# Editing a nanobody against an Mrr-like domain

The target is a restriction system protein from an Actinomycetes bacterium that contains an Mrr-like N-terminal domain. The sequence used here may cover just one domain.

Target sequence: MATSSSDSNLPSFNVLQEALLLMFKTFPGQSFTNLEIEKFVVQELGISDDAQKIPREKSRTELQYRLAWARTKAKGAGLIVRDGTKSWKSSP

The site combines helices and loops, with a hydrophobic patch beside a polar helix end. The binder is a 125-residue nanobody.

Starting sequence: QVQLVETGGGLVQAGGSLRLSCAASGRTSGIRNMAWFRQAPGTEREFVALITSNGLAFYADSVKGRFVISRDNDKNMAYLQMNSLKSEDTAIYYCGARVRRGFRGYLKASEYDYWGQGTQVTVSS

In silico complex, binder last:
């Protein structure tokens, strides 16, 4: 089954968001860094090495950019909170 | 098609440390997650820790901060370093391997496809 995505072979923002939220739902109370969230989403969705390398701006990849946005939206919806610098956990 | 063998169990005093090893053989390239579960008499296997193929680790609340799971994909090994051991850690420890996709059900023993025969850990006071 192919995941629907843009021409970049990256999953849509909604799919990335779902994978991110699955992580925090499965492991409530555990804190995860931005890198750990990226690793989880990559494995959960089978994101290829080539797709992981797609550049966005300066030192960011496209995946990192979209995941930053997904985290921001999840925080705005009250689903996750920061747990120190560049770390996140599920909302109480 | 995957065989798992646990080693490193034994008797240890409370407060002590033990390191468990799990050697995988056979068709190991498809293993996505390796995990440790434990079982005390009269209970079901309970999740302890898991590690993904790309190195992400997760822990049960009861062991967080005391146990460290690690993995060497080149050697097809998973390890569980158990520190600050308590009598309630006494159990048979089982290594499990999951080849299925997705994180749903990772904390349940029924979601793991292959198991070792277990290694006994006994923590004495």
């Amino acid at each position: 089954m192919a995941t629907s995505s843009s021409d970049s072979n990256l999953p849509s923002f909604n799919v990335l968001q779902e994978a991110l939220l699955l992580m925090f739902k499965t492991f409530p109370g555990q804190s995860f860094t931005n890198l750990e969230i990226e690793k989880f989403v990559v494995q959960e969705l089978g994101i290829s090495d080539d797709a992981q390398k797609i550049p966005r701006e300066k030192s960011r990849t496209e995946l990192q950019y979209r995941l930053a946005w997904a985290r921001t939206k999840a925080k705005g919806a009250g689903l996750i909170v920061r747990d120190g610098t560049k770390s996140w956990k599920s909302s109480p | 098609q995957v065989q798992l063998v646990e080693t490193g169990g034994g008797l240890v005093q409370a407060g002590g440390s033990l390191r468990l090893s799990c050697a995988a053989s056979g068709r190991t390239s498809g293993i996505r997650n390796m995990a440790w579960f434990r079982q005390a008499p009269g209970t079901e296997r309970e999740f302890v820790a898991l590690i993904t193929s790309n190195g992400l680790a997760f822990y049960a609340d009861s062991v967080k901060g005391r146990f460290v799971i690690s993995r060497d994909n080149d050697k097809n090994m998973a390890y569980l370093q158990m520190n600050s051991l308590k009598s309630e850690d006494t159990a048979i420890y089982y290594c499990g391997a999951r080849v299925r996709r997705g994180f749903r059900g990772y904390l349940k023993a029924s979601e793991y496809d292959y198991w070792g025969q277990g290694t006994q850990v006994t923590v004495s006071s």

Residues are numbered sequentially along each chain, with no antibody scheme. At the start, the binder's CDR2 loop lays L56 and F58 against the patch formed by target M23, F27, F32 and F40. Several binder residues hydrogen-bond to target Q43, while CDR3 reaches target L22, F27, F40 and E44.

Every structure and binding effect here is computed rather than measured. Each mutant is made from the running best and compared with it.

## Y59V

Does the Y59V mutant lose affinity for the target?

Result: No, predicted affinity is preserved, and the starting design remains the running best. This CDR2 tyrosine only grazes target Q30, as does valine, so the ring seems to contribute little.

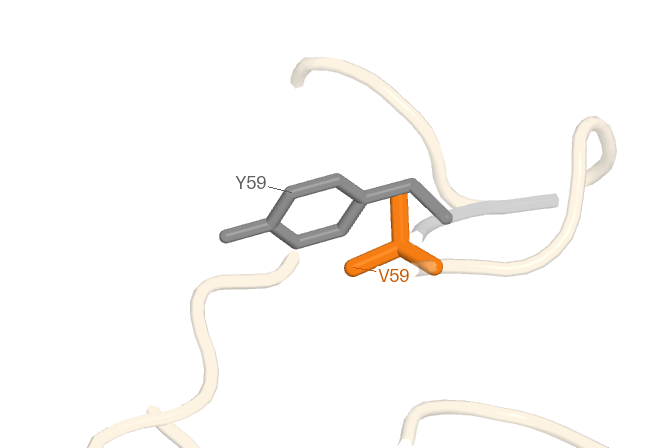
Y59V, with the old side chain gray and the new one orange; target residues, blue in close-ups, are too distant to appear here. The close-ups each come from a single predicted structure, whose polar contacts are dashed; the text counts only contacts that most of the models share.

## L56H

How does L56H rate as an edit to the binder?

Result: Very harmful to binding, by prediction, and it is dropped. Leucine in CDR2 rests against target M23, E36 and F40, whereas the histidine mutant cannot be placed reliably on the target. A polar ring probably suits this largely greasy spot poorly.

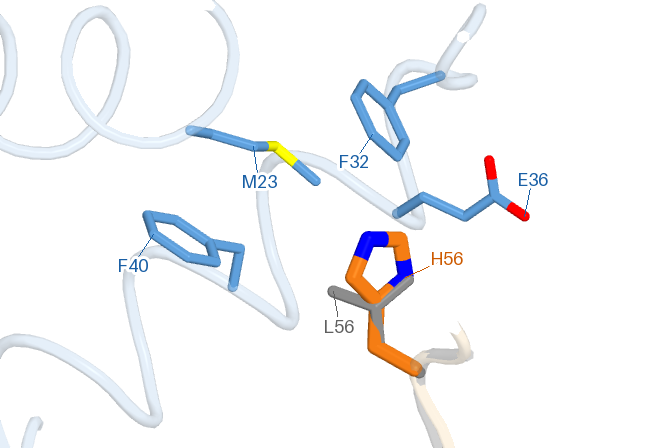
L56H, laid onto the earlier design's pose, beside target M23, F32, E36 and F40.

## R104S

Could R104S give the binder a tighter hold on the target?

Result: No, the modelled hold stays similar, and arginine stays. Serine gives up this CDR3 position's contact with target L22, while binder Y106 picks up one with target E44. Either the L22 contact is worth little or the new one offsets it.

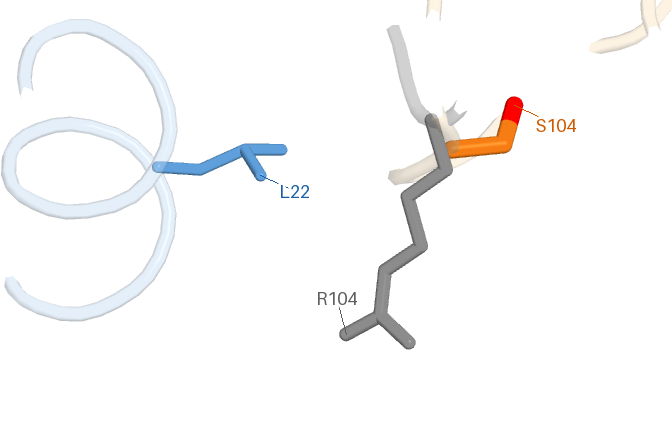
R104S beside target L22.

## V99Q and F103I

Does the mutant carrying V99Q and F103I lose affinity?

Result: No, it gains predicted affinity and becomes the running best. Both edits are in CDR3, where neither valine nor glutamine at 99 makes a lasting target contact. At 103, isoleucine keeps phenylalanine's packing against target F27 and F40 and its backbone hydrogen bond to E44, but trades packing on E44 for L22 and T26.

Binder R101 also reaches target Q43 and G46, while binder L107 leaves target F27. The branched side chain may fit the patch better, but the credit cannot be divided between the edits.

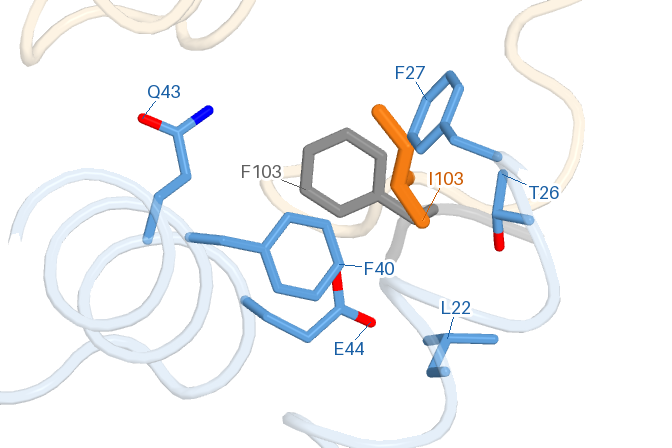
F103I among target L22, T26, F27, F40, Q43 and E44.

## F58L

How does F58L rate as a change to binding?

Result: Strongly beneficial, by prediction, making this the new running best. Leucine keeps the contacts with target F27, F32 and F40 but lets go of M23. Nearby, the binder's Y59 backbone and framework residues D61 and K64 all gain hydrogen bonds to target Q30.

The smaller side chain plausibly lets this edge of the nanobody settle against the target loop. That appears to outweigh the packing lost between binder R101 and target Q43, and between binder I103 and target L22 and T26.

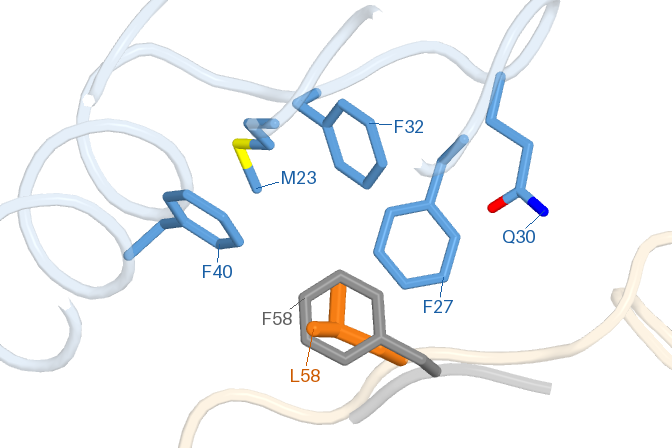
F58L with target M23, F27, Q30, F32 and F40.

## R32M

Could R32M tighten the binder's hold?

Result: No, the computed hold is much the same, and the edit is set aside. In the running best, this CDR1 arginine only brushes target Q43. Methionine does likewise, so the charge seems unimportant here.

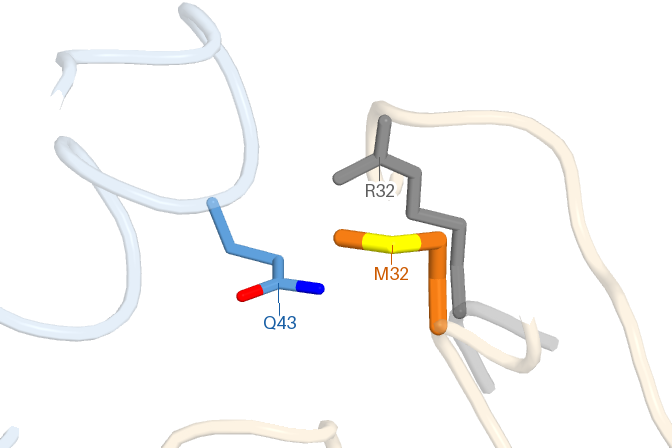
R32M near target Q43.

## L56W

Does the L56W mutant lose affinity for the target?

Result: Yes, predicted affinity falls sharply, so leucine stays. It lies against target E36, K39 and F40, while tryptophan leaves the binder without a trustworthy placement. Histidine fares similarly, which suggests that this spot prefers a compact aliphatic side chain to a rigid ring.

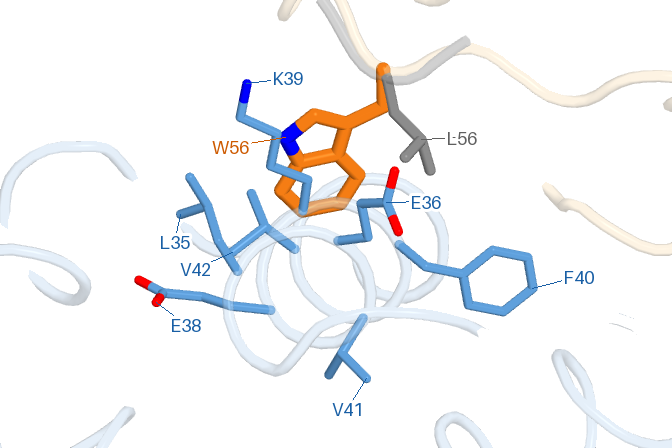
L56W, laid onto the earlier design's pose, with target residues including E36, K39 and F40.

## S53A and L58F

How do S53A and L58F rate together?

Result: Very harmful to predicted binding, and neither is kept. Alanine removes the hydroxyl at CDR2 position 53, though its backbone hydrogen-bonds to target Q43, serine's partner. Phenylalanine at 58 regains target M23, and CDR3 adds some packing, but binder Y59, D61 and K64 lose their hydrogen bonds to target Q30.

This looks like F58L in reverse, which points to the ring, although S53A may contribute.

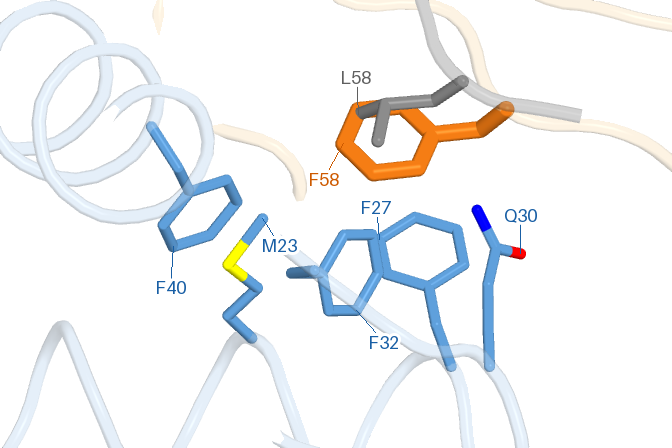
L58F with target M23, F27, Q30, F32 and F40.

## I103F

Could I103F give the binder a firmer grip?

Result: No, the expected grip stays similar, and isoleucine remains. Both residues contact target F40 and Q43 and hydrogen-bond to E44 through their backbone, and phenylalanine adds packing on E44. With binder L58 in place, either hydrophobic residue seems to serve, another reason not to credit the earlier gain to F103I alone.

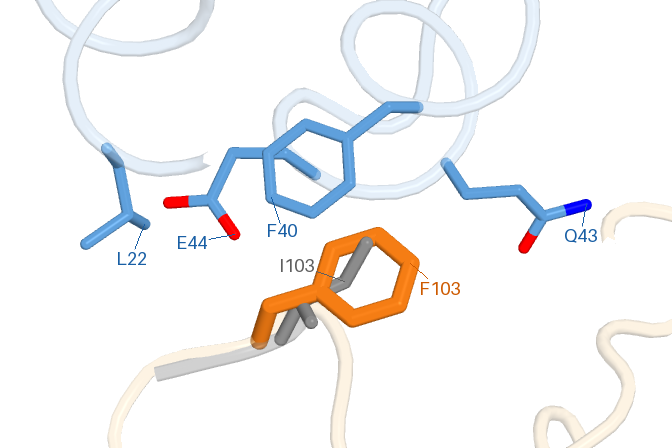
I103F among target L22, F40, Q43 and E44.

## Y59W and R101F

Does combining Y59W and R101F cost affinity?

Result: Yes, predicted affinity is lost, and both edits are dropped. Tryptophan preserves position 59's backbone hydrogen bond to target Q30. In CDR3, phenylalanine keeps arginine's contact with target G46 and adds Q43. Elsewhere, binder L56 gains target M23 and binder Y106 loses target F27. These shifts do not clearly explain the loss or identify the edit responsible.

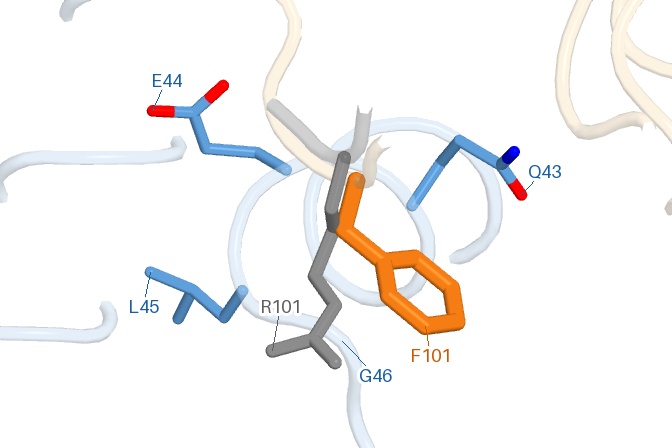
R101F beside target Q43, E44, L45 and G46.

## G102N

How does G102N rate as an edit?

Result: Most likely neutral for predicted binding, so glycine stays. Both residues sit at the fringe of target Q43 and E44. CDR3 apparently has room for a side chain here, but asparagine finds no steady partner.

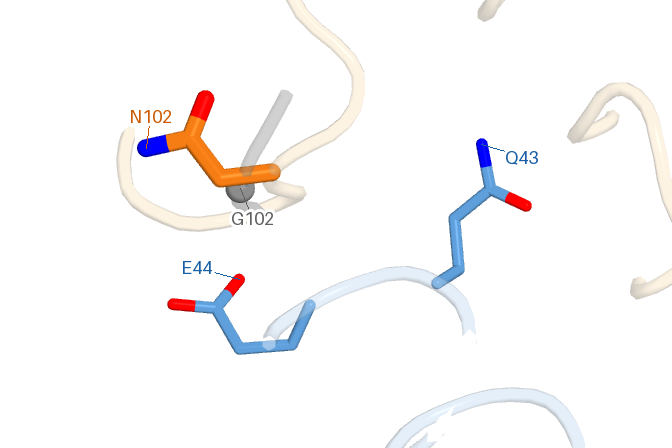
G102N near target Q43 and E44.

## N54Y and Y106E

Could N54Y and Y106E together tighten the hold?

Result: No, the modelled hold is far looser, and the running best is unchanged. Before the edits, N54 in CDR2 lies against target K39 and hydrogen-bonds to its backbone, while Y106 in CDR3 touches target F27 and F40. Afterwards, no dependable binding arrangement emerges.

Tyrosine may be too bulky to replace asparagine, and glutamate brings a charge toward aromatic rings. Either or both could be responsible.

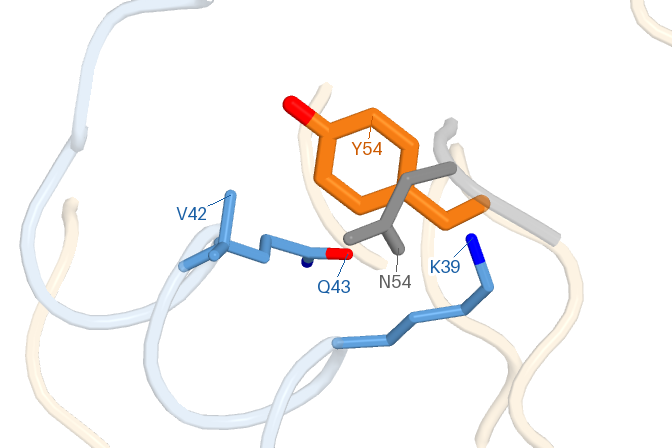
N54Y with target K39, V42 and Q43.

## Y106T

Does the Y106T mutant lose affinity for the target?

Result: No, it gains computed affinity and takes over as the running best. Tyrosine leans on target F27 and F40, yet threonine makes no persistent target contact, so the contacts do not explain the gain. Perhaps a smaller side chain lets CDR3 sit more comfortably.

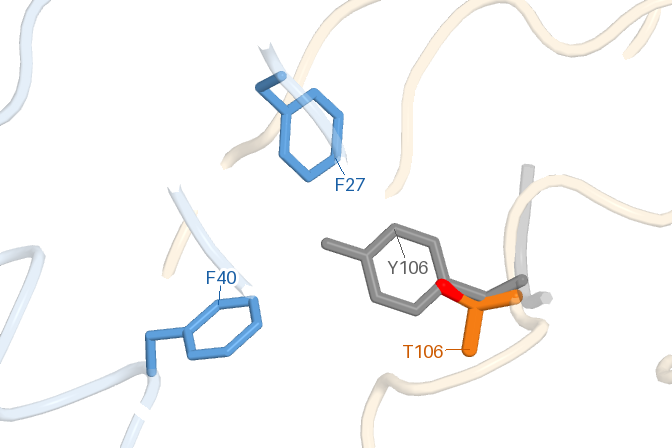
Y106T beside target F27 and F40.

## L58F and L107F

How do L58F and L107F rate as a pair?

Result: Very harmful, by prediction, so both leucines stay. At CDR3 position 107, either residue touches target T26 and F27. Phenylalanine at 58 again reaches target M23, and binder D61 and K64 again lose their hydrogen bonds to target Q30. Binder L56 also loses target K39, and new contacts from binder S53, R101 and I103 do not compensate.

The recurring pattern implicates L58F, though L107F is not tested alone.

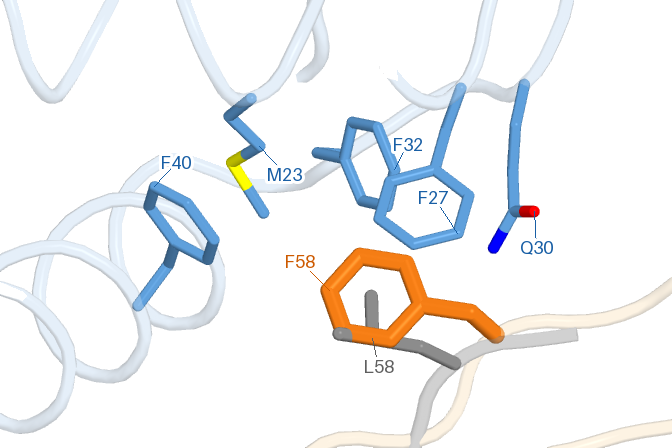
L58F among target M23, F27, Q30, F32 and F40.

## T52N

Could T52N give the binder a tighter hold?

Result: No, the predicted hold is looser, and threonine stays. Either residue at this CDR2 position contacts target Q43, but the surroundings change. Binder N54 and I103 stop packing against Q43, and binder G102 loses its backbone-to-backbone hydrogen bond with it, while I103 gains target L22 and F27. Asparagine may disturb how the two loops close around Q43.

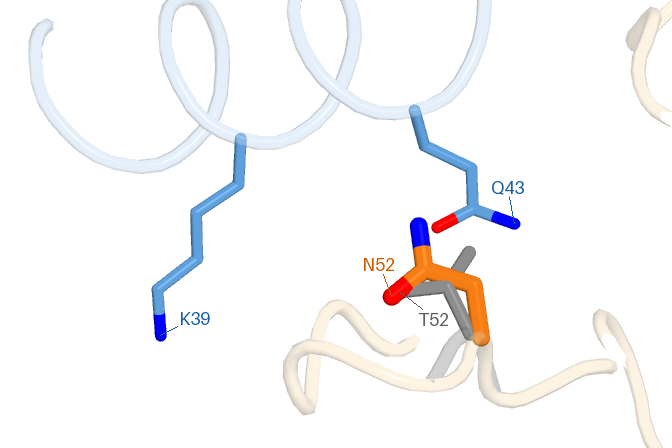
T52N with target K39 and Q43.

## L107T

Does the L107T mutant lose affinity?

Result: No, predicted affinity is preserved, but the edit is not carried forward. Threonine keeps leucine's contact with target F27 and loses T26, while binder F47 gains a contact with target F27. The position seems to tolerate a smaller, more polar residue.

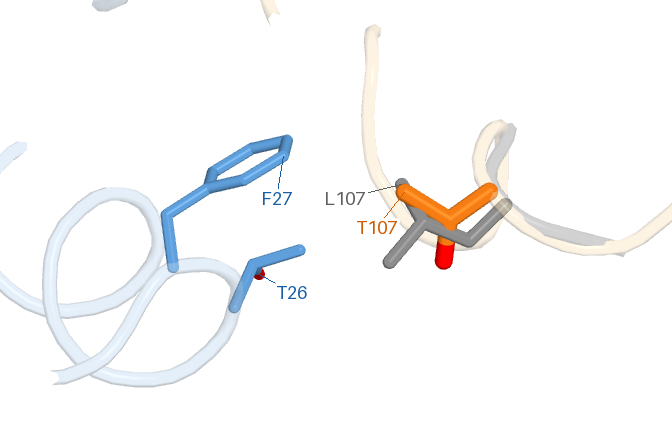
L107T beside target T26 and F27.

## The overall best: F58L, V99Q, F103I and Y106T

The overall best carries these four edits. It is predicted to bind far better than the start, with a confidently modelled interface.

Final sequence: QVQLVETGGGLVQAGGSLRLSCAASGRTSGIRNMAWFRQAPGTEREFVALITSNGLALYADSVKGRFVISRDNDKNMAYLQMNSLKSEDTAIYYCGARQRRGIRGTLKASEYDYWGQGTQVTVSS

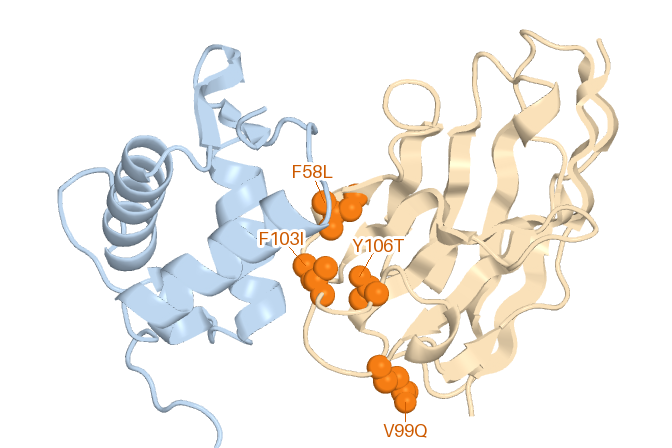
The final complex, with the target pale blue, the binder pale orange and the side chains that differ from the start as orange spheres.

## What this target wants from a binder

The predictions favor leucines at binder positions 56 and 58, together covering target F27, F32 and F40 and the neighboring E36 and K39. Leucine at 58 goes with hydrogen bonds from the binder's Y59 backbone, D61 and K64 to target Q30. Around target K39 and Q43, the favored design keeps the small polar binder residues T52, S53 and N54, though only position 52 is tested alone.

In CDR3, the predictions accept isoleucine or phenylalanine at 103, against target F40 and with a backbone hydrogen bond to E44, and prefer threonine to tyrosine at 106. Binder positions 32, 59, 102, 104 and 107 tolerate the single edits tried.

They disfavor histidine or tryptophan at 56, phenylalanine at 58 and asparagine at 52, along with the pairs Y59W with R101F and N54Y with Y106E. Although the target's patch is rich in aromatic rings, the predictions favor meeting its center with compact aliphatic side chains.